# Refining a nanobody against an HTH cro/C1-type domain protein

The target was an HTH cro/C1-type domain-containing protein, of which this sequence may be a single domain.

Target sequence: MNNFTEVLDTITRLIDSKKVSNYRIQKDTGVSYGAISELRNGKRKIKNLTLDTAEKLYNYQKQIDKENE

Starting nanobody (VHH, 125 residues): EVQLVESGGGVVQPGGSLRLSCAASGFTLSKYTMYWYRQAAGIERELIAYIFSSGSAFYVDSVKGRFTISRDNSENTMYLQMNSLRAEDTGLYYCARPQDTDVTLADIRSAAYHWGQGTLVTVSS

The site joined the target's N-terminal residues, Met1 to Leu8, with a largely helical stretch from Ile46 to Asn59. The nanobody's CDR2 lay against target Val7, Glu55, Tyr58 and Asn59, while CDR3 ran along target Lys47 to Leu51. Numbering is sequential along each chain and follows no antibody scheme.

All structures and outcomes were computed, and none was confirmed by experiment. Each round was compared with the parent sequence, the best design up to that point, and only improvements were carried forward.

## Round 1: D102K

Asp102, in the binder's CDR3, only grazed target Thr50. Swapping in D102K was predicted to make a stronger binder, and the replacement entered the parent sequence. Lys102 touched Thr50 just as lightly, so the benefit may have come from removing a negative charge near target Asp52.

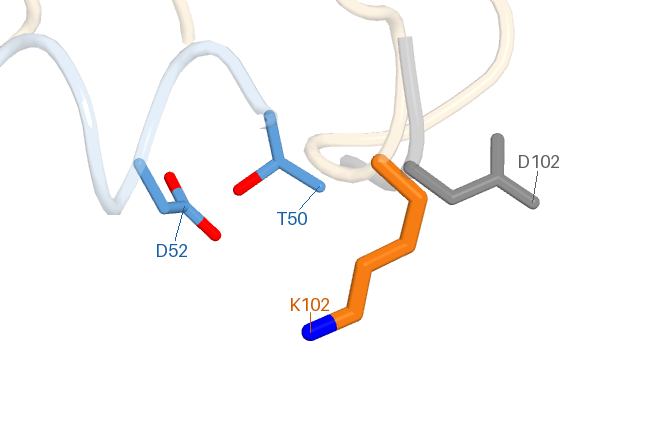
D102K is shown with the old side chain in gray, the new one in orange, and target Thr50 and Asp52 in blue. Each close-up shows one of several predicted models, with close polar atoms joined by dashes; the discussion ignores those that don't recur across predictions.

## Round 2: P98L

Pro98 in CDR3 had no lasting contact with the target. Once P98L was introduced, the nanobody was predicted to bind more tightly, and the replacement was kept.

Leu98 merely brushed target Leu51, but framework Leu47 now rested on target Asn3. Binder Ser54 lost its packing and side-chain hydrogen bond with target Glu55, and binder Val103 its packing against Leu51. Exchanging rigid proline for a larger hydrophobic residue may have let the loop settle differently.

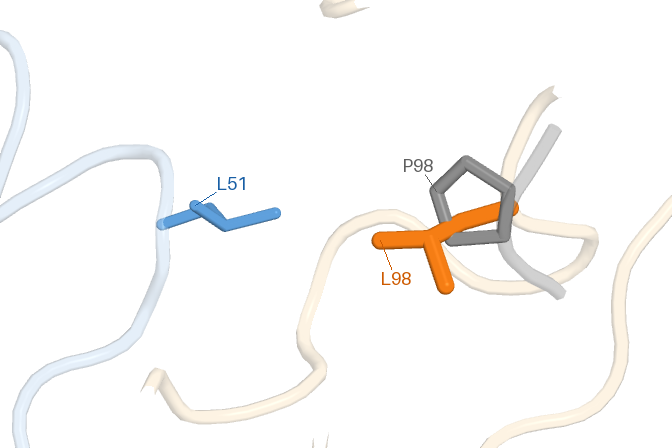
P98L is shown beside target Leu51.

## Round 3: A106L

Ala106 in CDR3 lay against target Lys47, their backbones joined by a hydrogen bond. In this binder, A106L reduced predicted binding. Leu106 kept both interactions and found no new partner, so the contacts did not explain the loss.

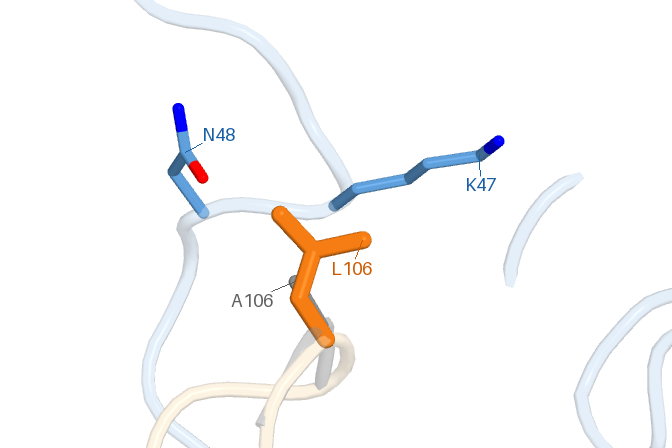
A106L is shown with target Lys47 and Asn48.

## Round 4: L98N

Leu98 in CDR3 made glancing contact with target Leu51. Our model estimated that L98N diminished binding.

Asn98 had no stable partner. Binder Leu47 and Tyr50 lost contacts with target Asn3, as did binder Phe52 with target Tyr58, although binder Ser54 regained its hold on target Glu55 and binder Phe58 reached target Phe4. Leucine may therefore have helped indirectly, by positioning the surrounding surface.

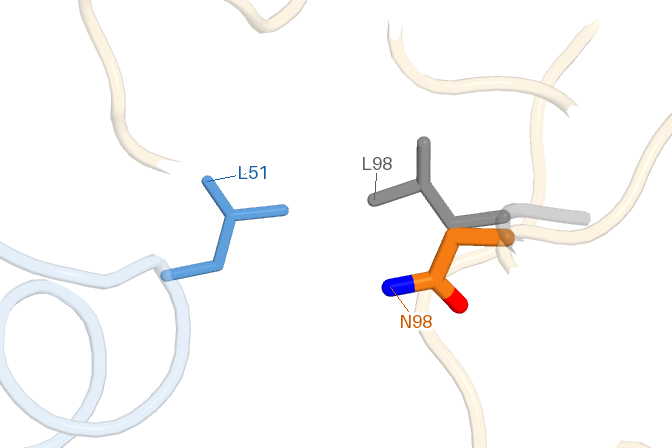
L98N is shown beside target Leu51.

## Round 5: S110D

Ser110 in CDR3 did not consistently touch the target. Swapping in S110D left an about equally good binder in the prediction, and the parent sequence stood. Asp110 also stayed clear of the target, which probably explained the tolerance, though binder Ile108 lost its packing against target Leu51.

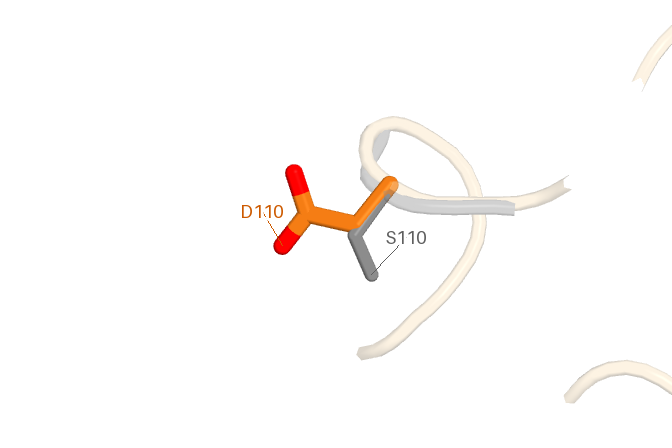
S110D is shown with no target residue close enough to draw.

## Round 6: F58Y

Phe58 in CDR2 nestled against target Glu6, Val7 and Tyr58. With F58Y in place, the nanobody was predicted to bind far more loosely.

The new tyrosine kept its packing against target Glu6 and Tyr58 and hydrogen-bonded to the latter, but left Val7. Binder Ile108 also came away from target Leu51. The hydroxyl may have cost more to accommodate than its hydrogen bond repaid.

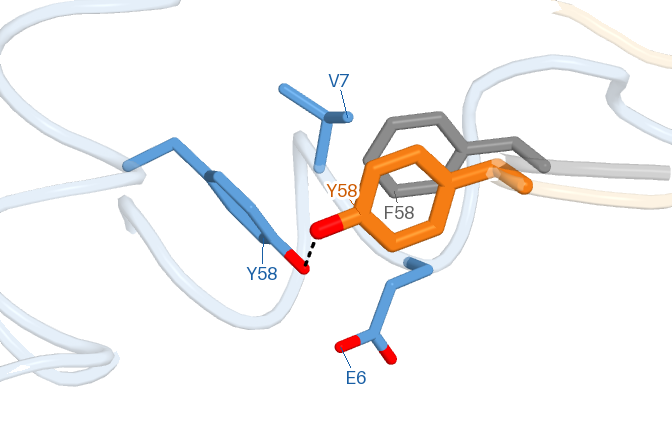
F58Y is shown with target Glu6, Val7 and Tyr58.

## Round 7: F58V

This replacement removed the binder's Phe58 ring from between target Glu6, Val7 and Tyr58. In this binder, F58V sharply reduced predicted binding. Val58 reached only Val7, and binder Tyr50 lost its hydrogen bond to the backbone of target Asn3. Valine was probably too short to span the patch.

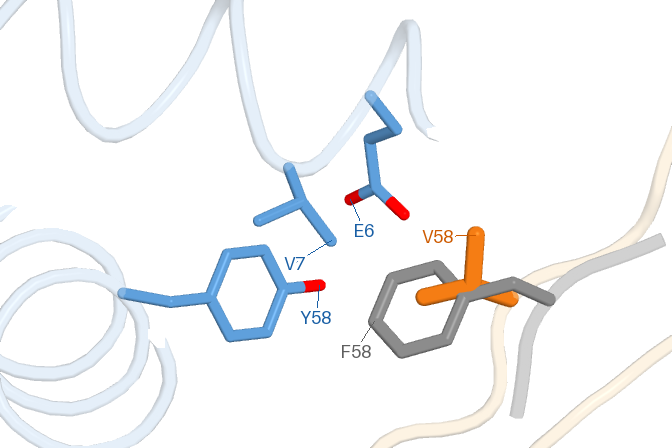
F58V is shown with target Glu6, Val7 and Tyr58.

## Round 8: S53I

Ser53 in CDR2 hydrogen-bonded to target Glu55 through both backbone and side chain. Our model estimated that S53I greatly diminished binding. Ile53 kept only the backbone bond, while binder Ser54 gained a bond to Glu55. A bulky, nonpolar group probably sat poorly beside a carboxylate that needed water or polar partners.

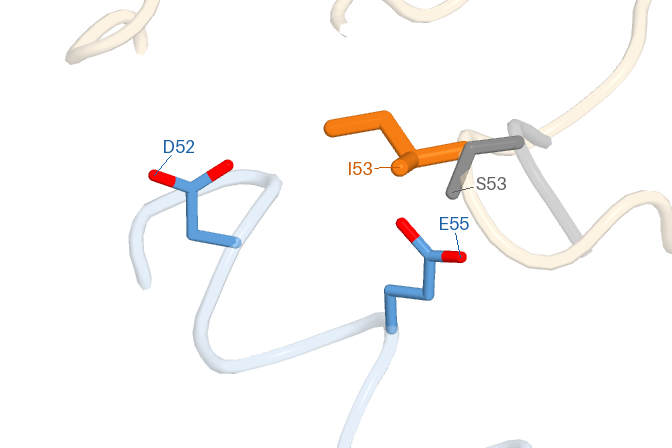
S53I is shown with target Asp52 and Glu55.

## Round 9: V103L

Val103 in CDR3 shared a backbone hydrogen bond with target Leu51. Swapping in V103L was predicted to leave a much weaker binder. The bond survived, so the contacts offered no explanation. Valine, which branches close to the backbone, may have better supported the loop's shape.

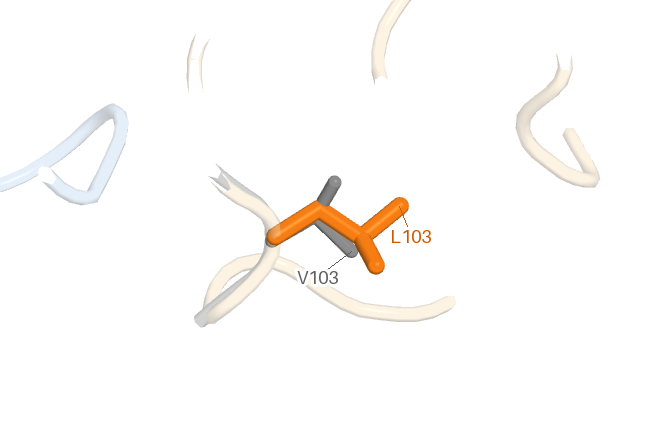
V103L is shown with no target residue close enough to draw.

## Round 10: K102Y

Lys102 in CDR3 skimmed target Thr50 and Asp52. Once K102Y was introduced, the nanobody was predicted to bind about as before, and lysine stayed. Tyr102 brushed only Thr50. That a neutral residue served as well suggested that losing aspartate had mattered more than gaining a positive charge.

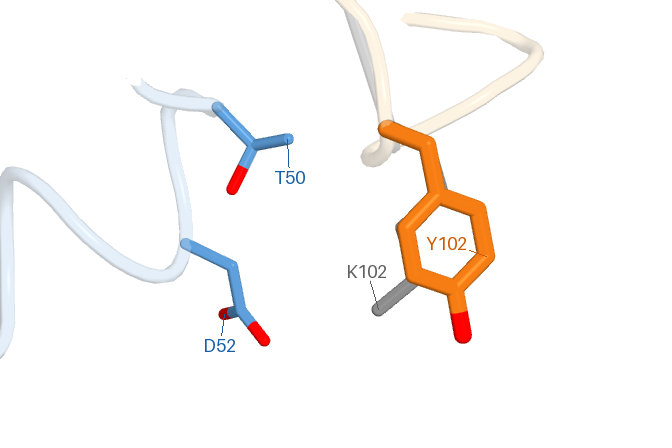
K102Y is shown with target Thr50 and Asp52.

## Round 11: S54N and A106L

The backbone of Ser54 in CDR2 bonded to target Glu55, and Ala106 in CDR3 held target Lys47. In this binder, S54N with A106L reduced predicted binding.

Asn54 instead touched and hydrogen-bonded to target Asn59. Leu106 lay against target Met1 and Lys47, but both it and binder Leu105 lost their backbone bonds to Lys47. That loss may have outweighed new bonds from binder Thr33 to target Glu55 and binder Thr101 to target Asp52. A106L had been unfavorable alone, so the part played by S54N was unclear.

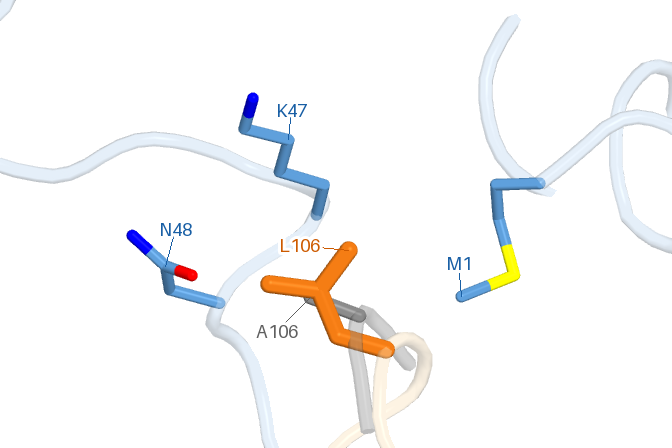
A106L is shown with target Met1, Lys47 and Asn48.

## Round 12: S54Y and T104N

Ser54 in CDR2 made its backbone bond to target Glu55, while Thr104 in CDR3 rested on target Asn48 and Leu49. Our model estimated that S54Y with T104N greatly diminished binding.

Tyr54 traded the bond for packing against target Asn59, and Asn104 kept only Asn48, though binder Thr101 gained a backbone bond with target Asp52. Either replacement could have been responsible.

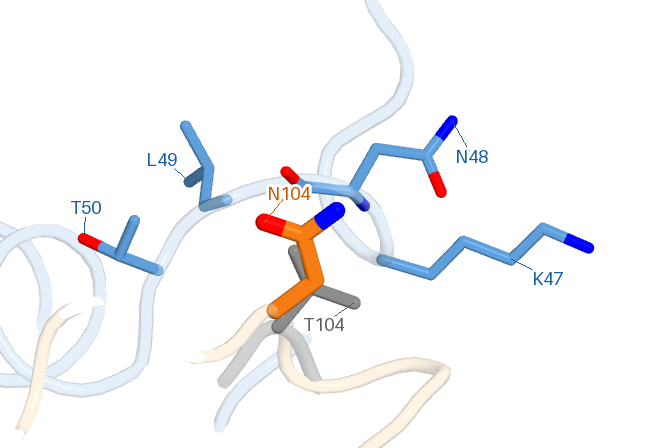
T104N is shown with target Lys47, Asn48, Leu49 and Thr50.

## Round 13: F58L and I108V

Phe58 in CDR2 contacted target Glu6, Val7 and Tyr58, and Ile108 in CDR3 contacted target Phe4 and Leu51. Swapping in F58L and I108V left predicted binding about equal, so neither was kept.

Leu58 retained Glu6 and Tyr58, Val108 retained both partners, and binder Ser54 and Ser56 gained hydrogen bonds to target Glu55 and Asn59, respectively. The smaller hydrophobic pair apparently preserved enough packing.

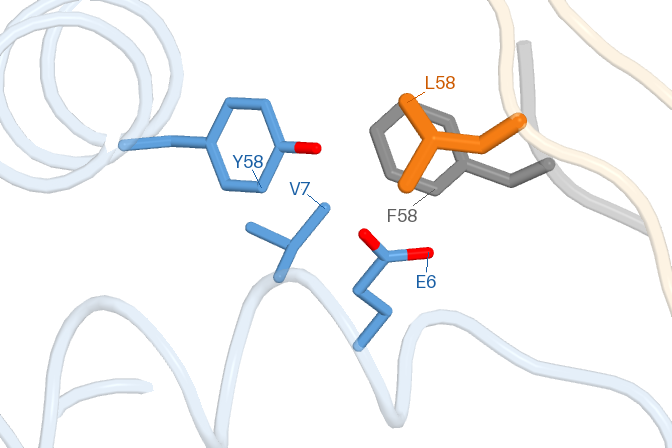
F58L is shown with target Glu6, Val7 and Tyr58.

## Round 14: Y50R and L105I

Tyr50 in CDR2 bonded to the backbone of target Asn3 and leaned on Phe4. Leu105 in CDR3 sat among target Phe4, Lys47, Leu51 and Ala54, with backbone bonds to Lys47 and Leu49. Once Y50R and L105I were introduced, the nanobody was predicted to bind far more loosely.

Arg50 kept tyrosine's contacts and Ile105 exchanged target Leu51 for Leu8, while binder Phe58 lost target Glu6 and Val7. A charge beside hydrophobic Phe4 may have been costly, but this round could not separate the replacements.

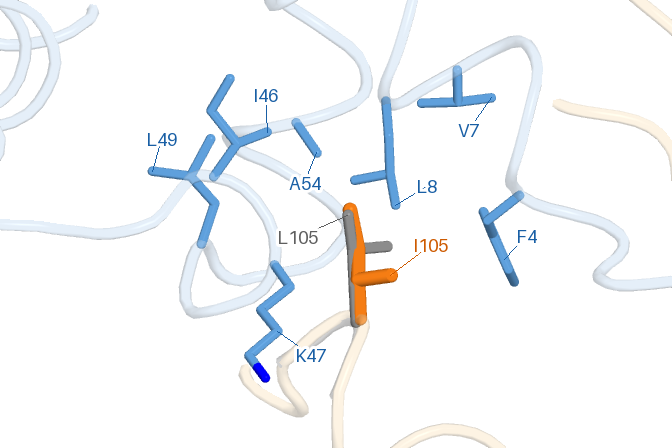
L105I is shown among target residues including Phe4, Leu8, Lys47 and Ala54.

## Round 15: S53R and L105E

Ser53 in CDR2 hydrogen-bonded to target Glu55, and Leu105 in CDR3 filled the pocket lined by target Phe4, Lys47, Leu51 and Ala54. In this binder, S53R with L105E severely reduced predicted binding.

Arg53 formed salt bridges with target Asp52 and Glu55, but Glu105 held no stable contact, even through its backbone. Emptying the hydrophobic pocket probably cost more than the salt bridges could return.

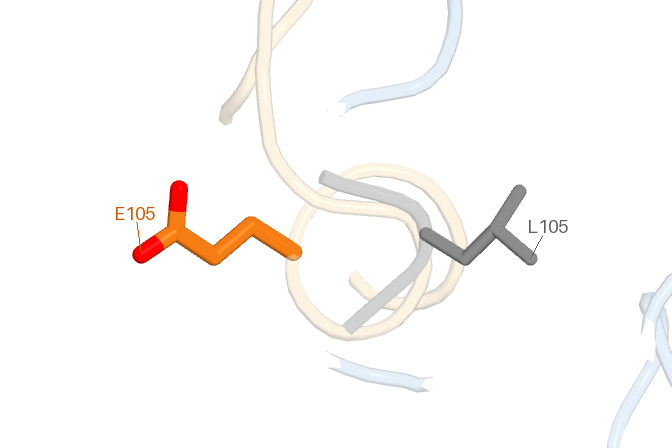
L105E is shown with the old binder laid onto the new pose and no target residue close enough to draw.

## Round 16: L105I and R109L

In CDR3, Leu105 occupied that same pocket, whereas Arg109 only grazed target Asn3. Our model estimated that L105I with R109L boosted binding, and both joined the parent sequence.

Ile105 kept the backbone bonds and fitted against target Met1, Phe4, Leu8, Lys47 and Ala54. Leu109 settled on Phe4, while binder Ser53 lost its side-chain bond to target Glu55. Better hydrophobic coverage of the target's N-terminus was a plausible reason, though neither replacement was tested alone.

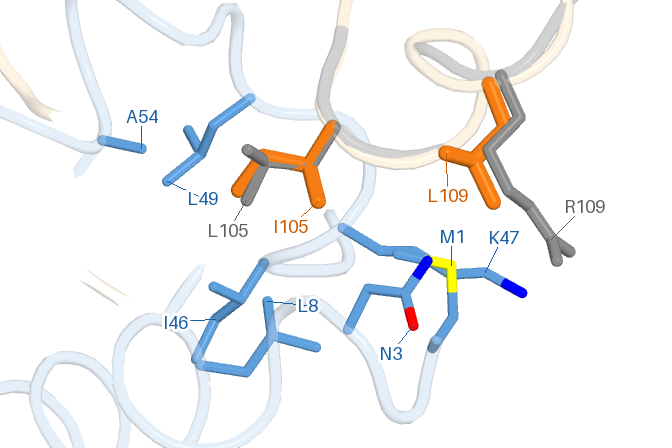
L105I and R109L are shown among target residues including Met1, Asn3, Leu8 and Lys47.

## Round 17: I105E

Ile105 in CDR3 touched target Met1, Phe4, Leu8, Lys47 and Ala54. Swapping in I105E was predicted to leave a far weaker binder. Glu105 lost Met1, Phe4 and the backbone bond to Lys47, and binder Leu109 also left Phe4. This single replacement supported the inference that the pocket disfavored a buried carboxylate.

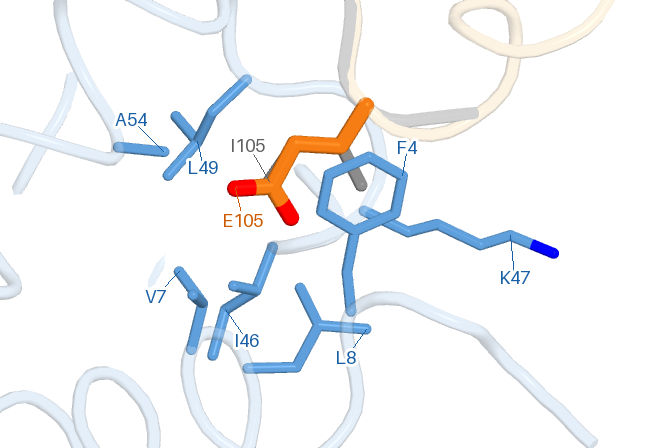
I105E is shown among target residues including Phe4, Leu8, Lys47 and Leu49.

## Round 18: F58I and L98K

Phe58 in CDR2 spanned target Glu6, Val7 and Tyr58, and Leu98 in CDR3 brushed target Leu51. With F58I and L98K in place, the nanobody was predicted to bind much more loosely.

Ile58 lost Glu6, Lys98 found no lasting partner, and binder Ser53 lost its backbone bond to target Glu55. Binder Ser54, Ser56 and Val60 gained contacts with target Glu55, Asn59 and Asn3, respectively. Poorer packing at binder position 58, a charge at 98, or both may have outweighed these gains.

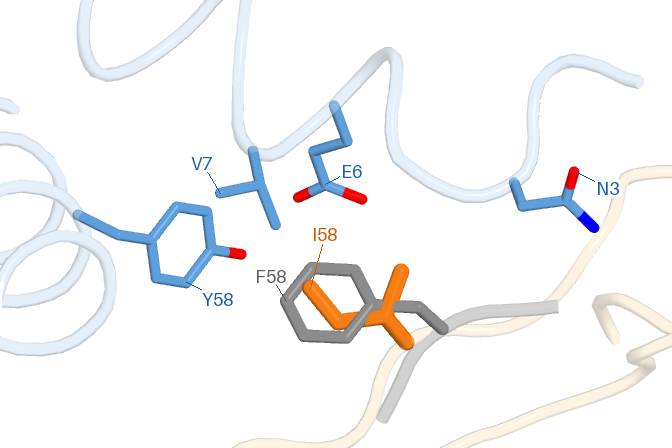
F58I is shown with target Asn3, Glu6, Val7 and Tyr58.

## Round 19: F52W and L98I

Phe52 in CDR2 lay among target Val7, Leu51, Glu55 and Tyr58, and Leu98 in CDR3 lightly touched Leu51. In this binder, F52W with L98I reduced predicted binding.

Trp52 exchanged Leu51 for target Ala54, while Ile98 still brushed Leu51. Binder Thr33 left Leu51, and binder Ser53 lost its backbone bond to Glu55. The larger ring may have displaced its neighbors, though L98I could also have contributed.

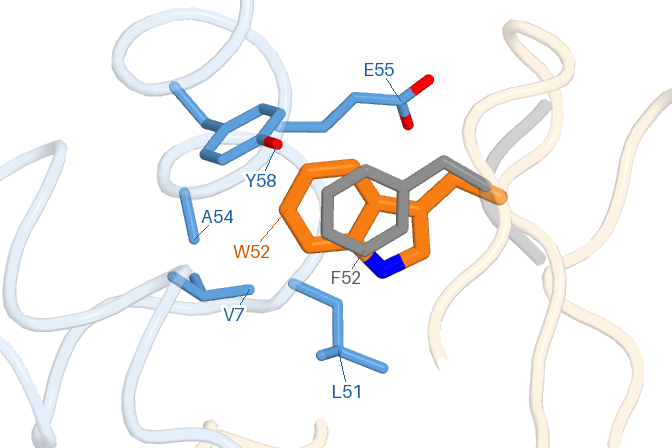
F52W is shown with target Val7, Leu51, Ala54, Glu55 and Tyr58.

## The final design and what the target wants

The best design came from round 16 and carried P98L, D102K, L105I and R109L. It was predicted to bind far better than the starting nanobody, with a confidently modelled interface.

Final sequence: EVQLVESGGGVVQPGGSLRLSCAASGFTLSKYTMYWYRQAAGIERELIAYIFSSGSAFYVDSVKGRFTISRDNSENTMYLQMNSLRAEDTGLYYCARLQDTKVTIADILSAAYHWGQGTLVTVSS

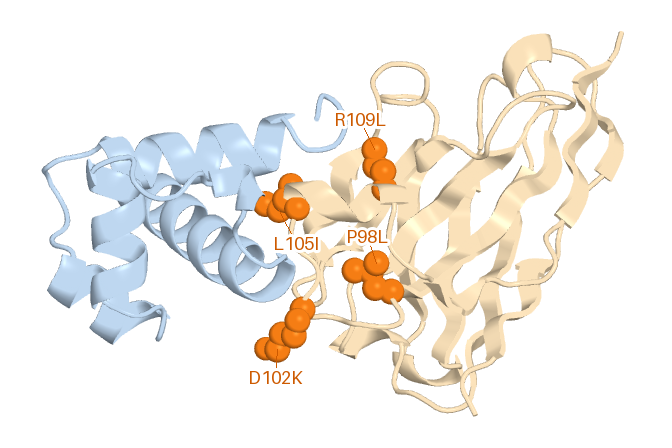
The final complex is shown with the target in pale blue, the binder in pale orange, and side chains that differ from the start as orange spheres.

The predictions favored a CDR3 whose backbone, at binder positions 103, 105 and 106, paired with target Leu51, Leu49 and Lys47. They favored a branched hydrophobic residue at binder position 105 to fill the pocket, with aliphatic residues at 108 and 109 covering target Phe4. Among the binder residues tried, leucine did best at 98, valine at 103 and alanine at 106, while lysine or tyrosine suited 102.

In CDR2, the predictions favored Phe52 and Phe58 against target Val7 and Tyr58, although leucine at 58 was tolerated alongside I108V. The best design also kept binder Tyr50 on target Asn3 and Phe4, and small serines at 53 and 54 beside target Glu55.

The predictions argued against acidic residues at binder positions 102 and 105, asparagine at 98, tyrosine or valine at 58, isoleucine at 53, and leucine at 103 or 106. They generally favored preserving hydrophobic fit and backbone pairing over adding hydrogen bonds or salt bridges at their expense.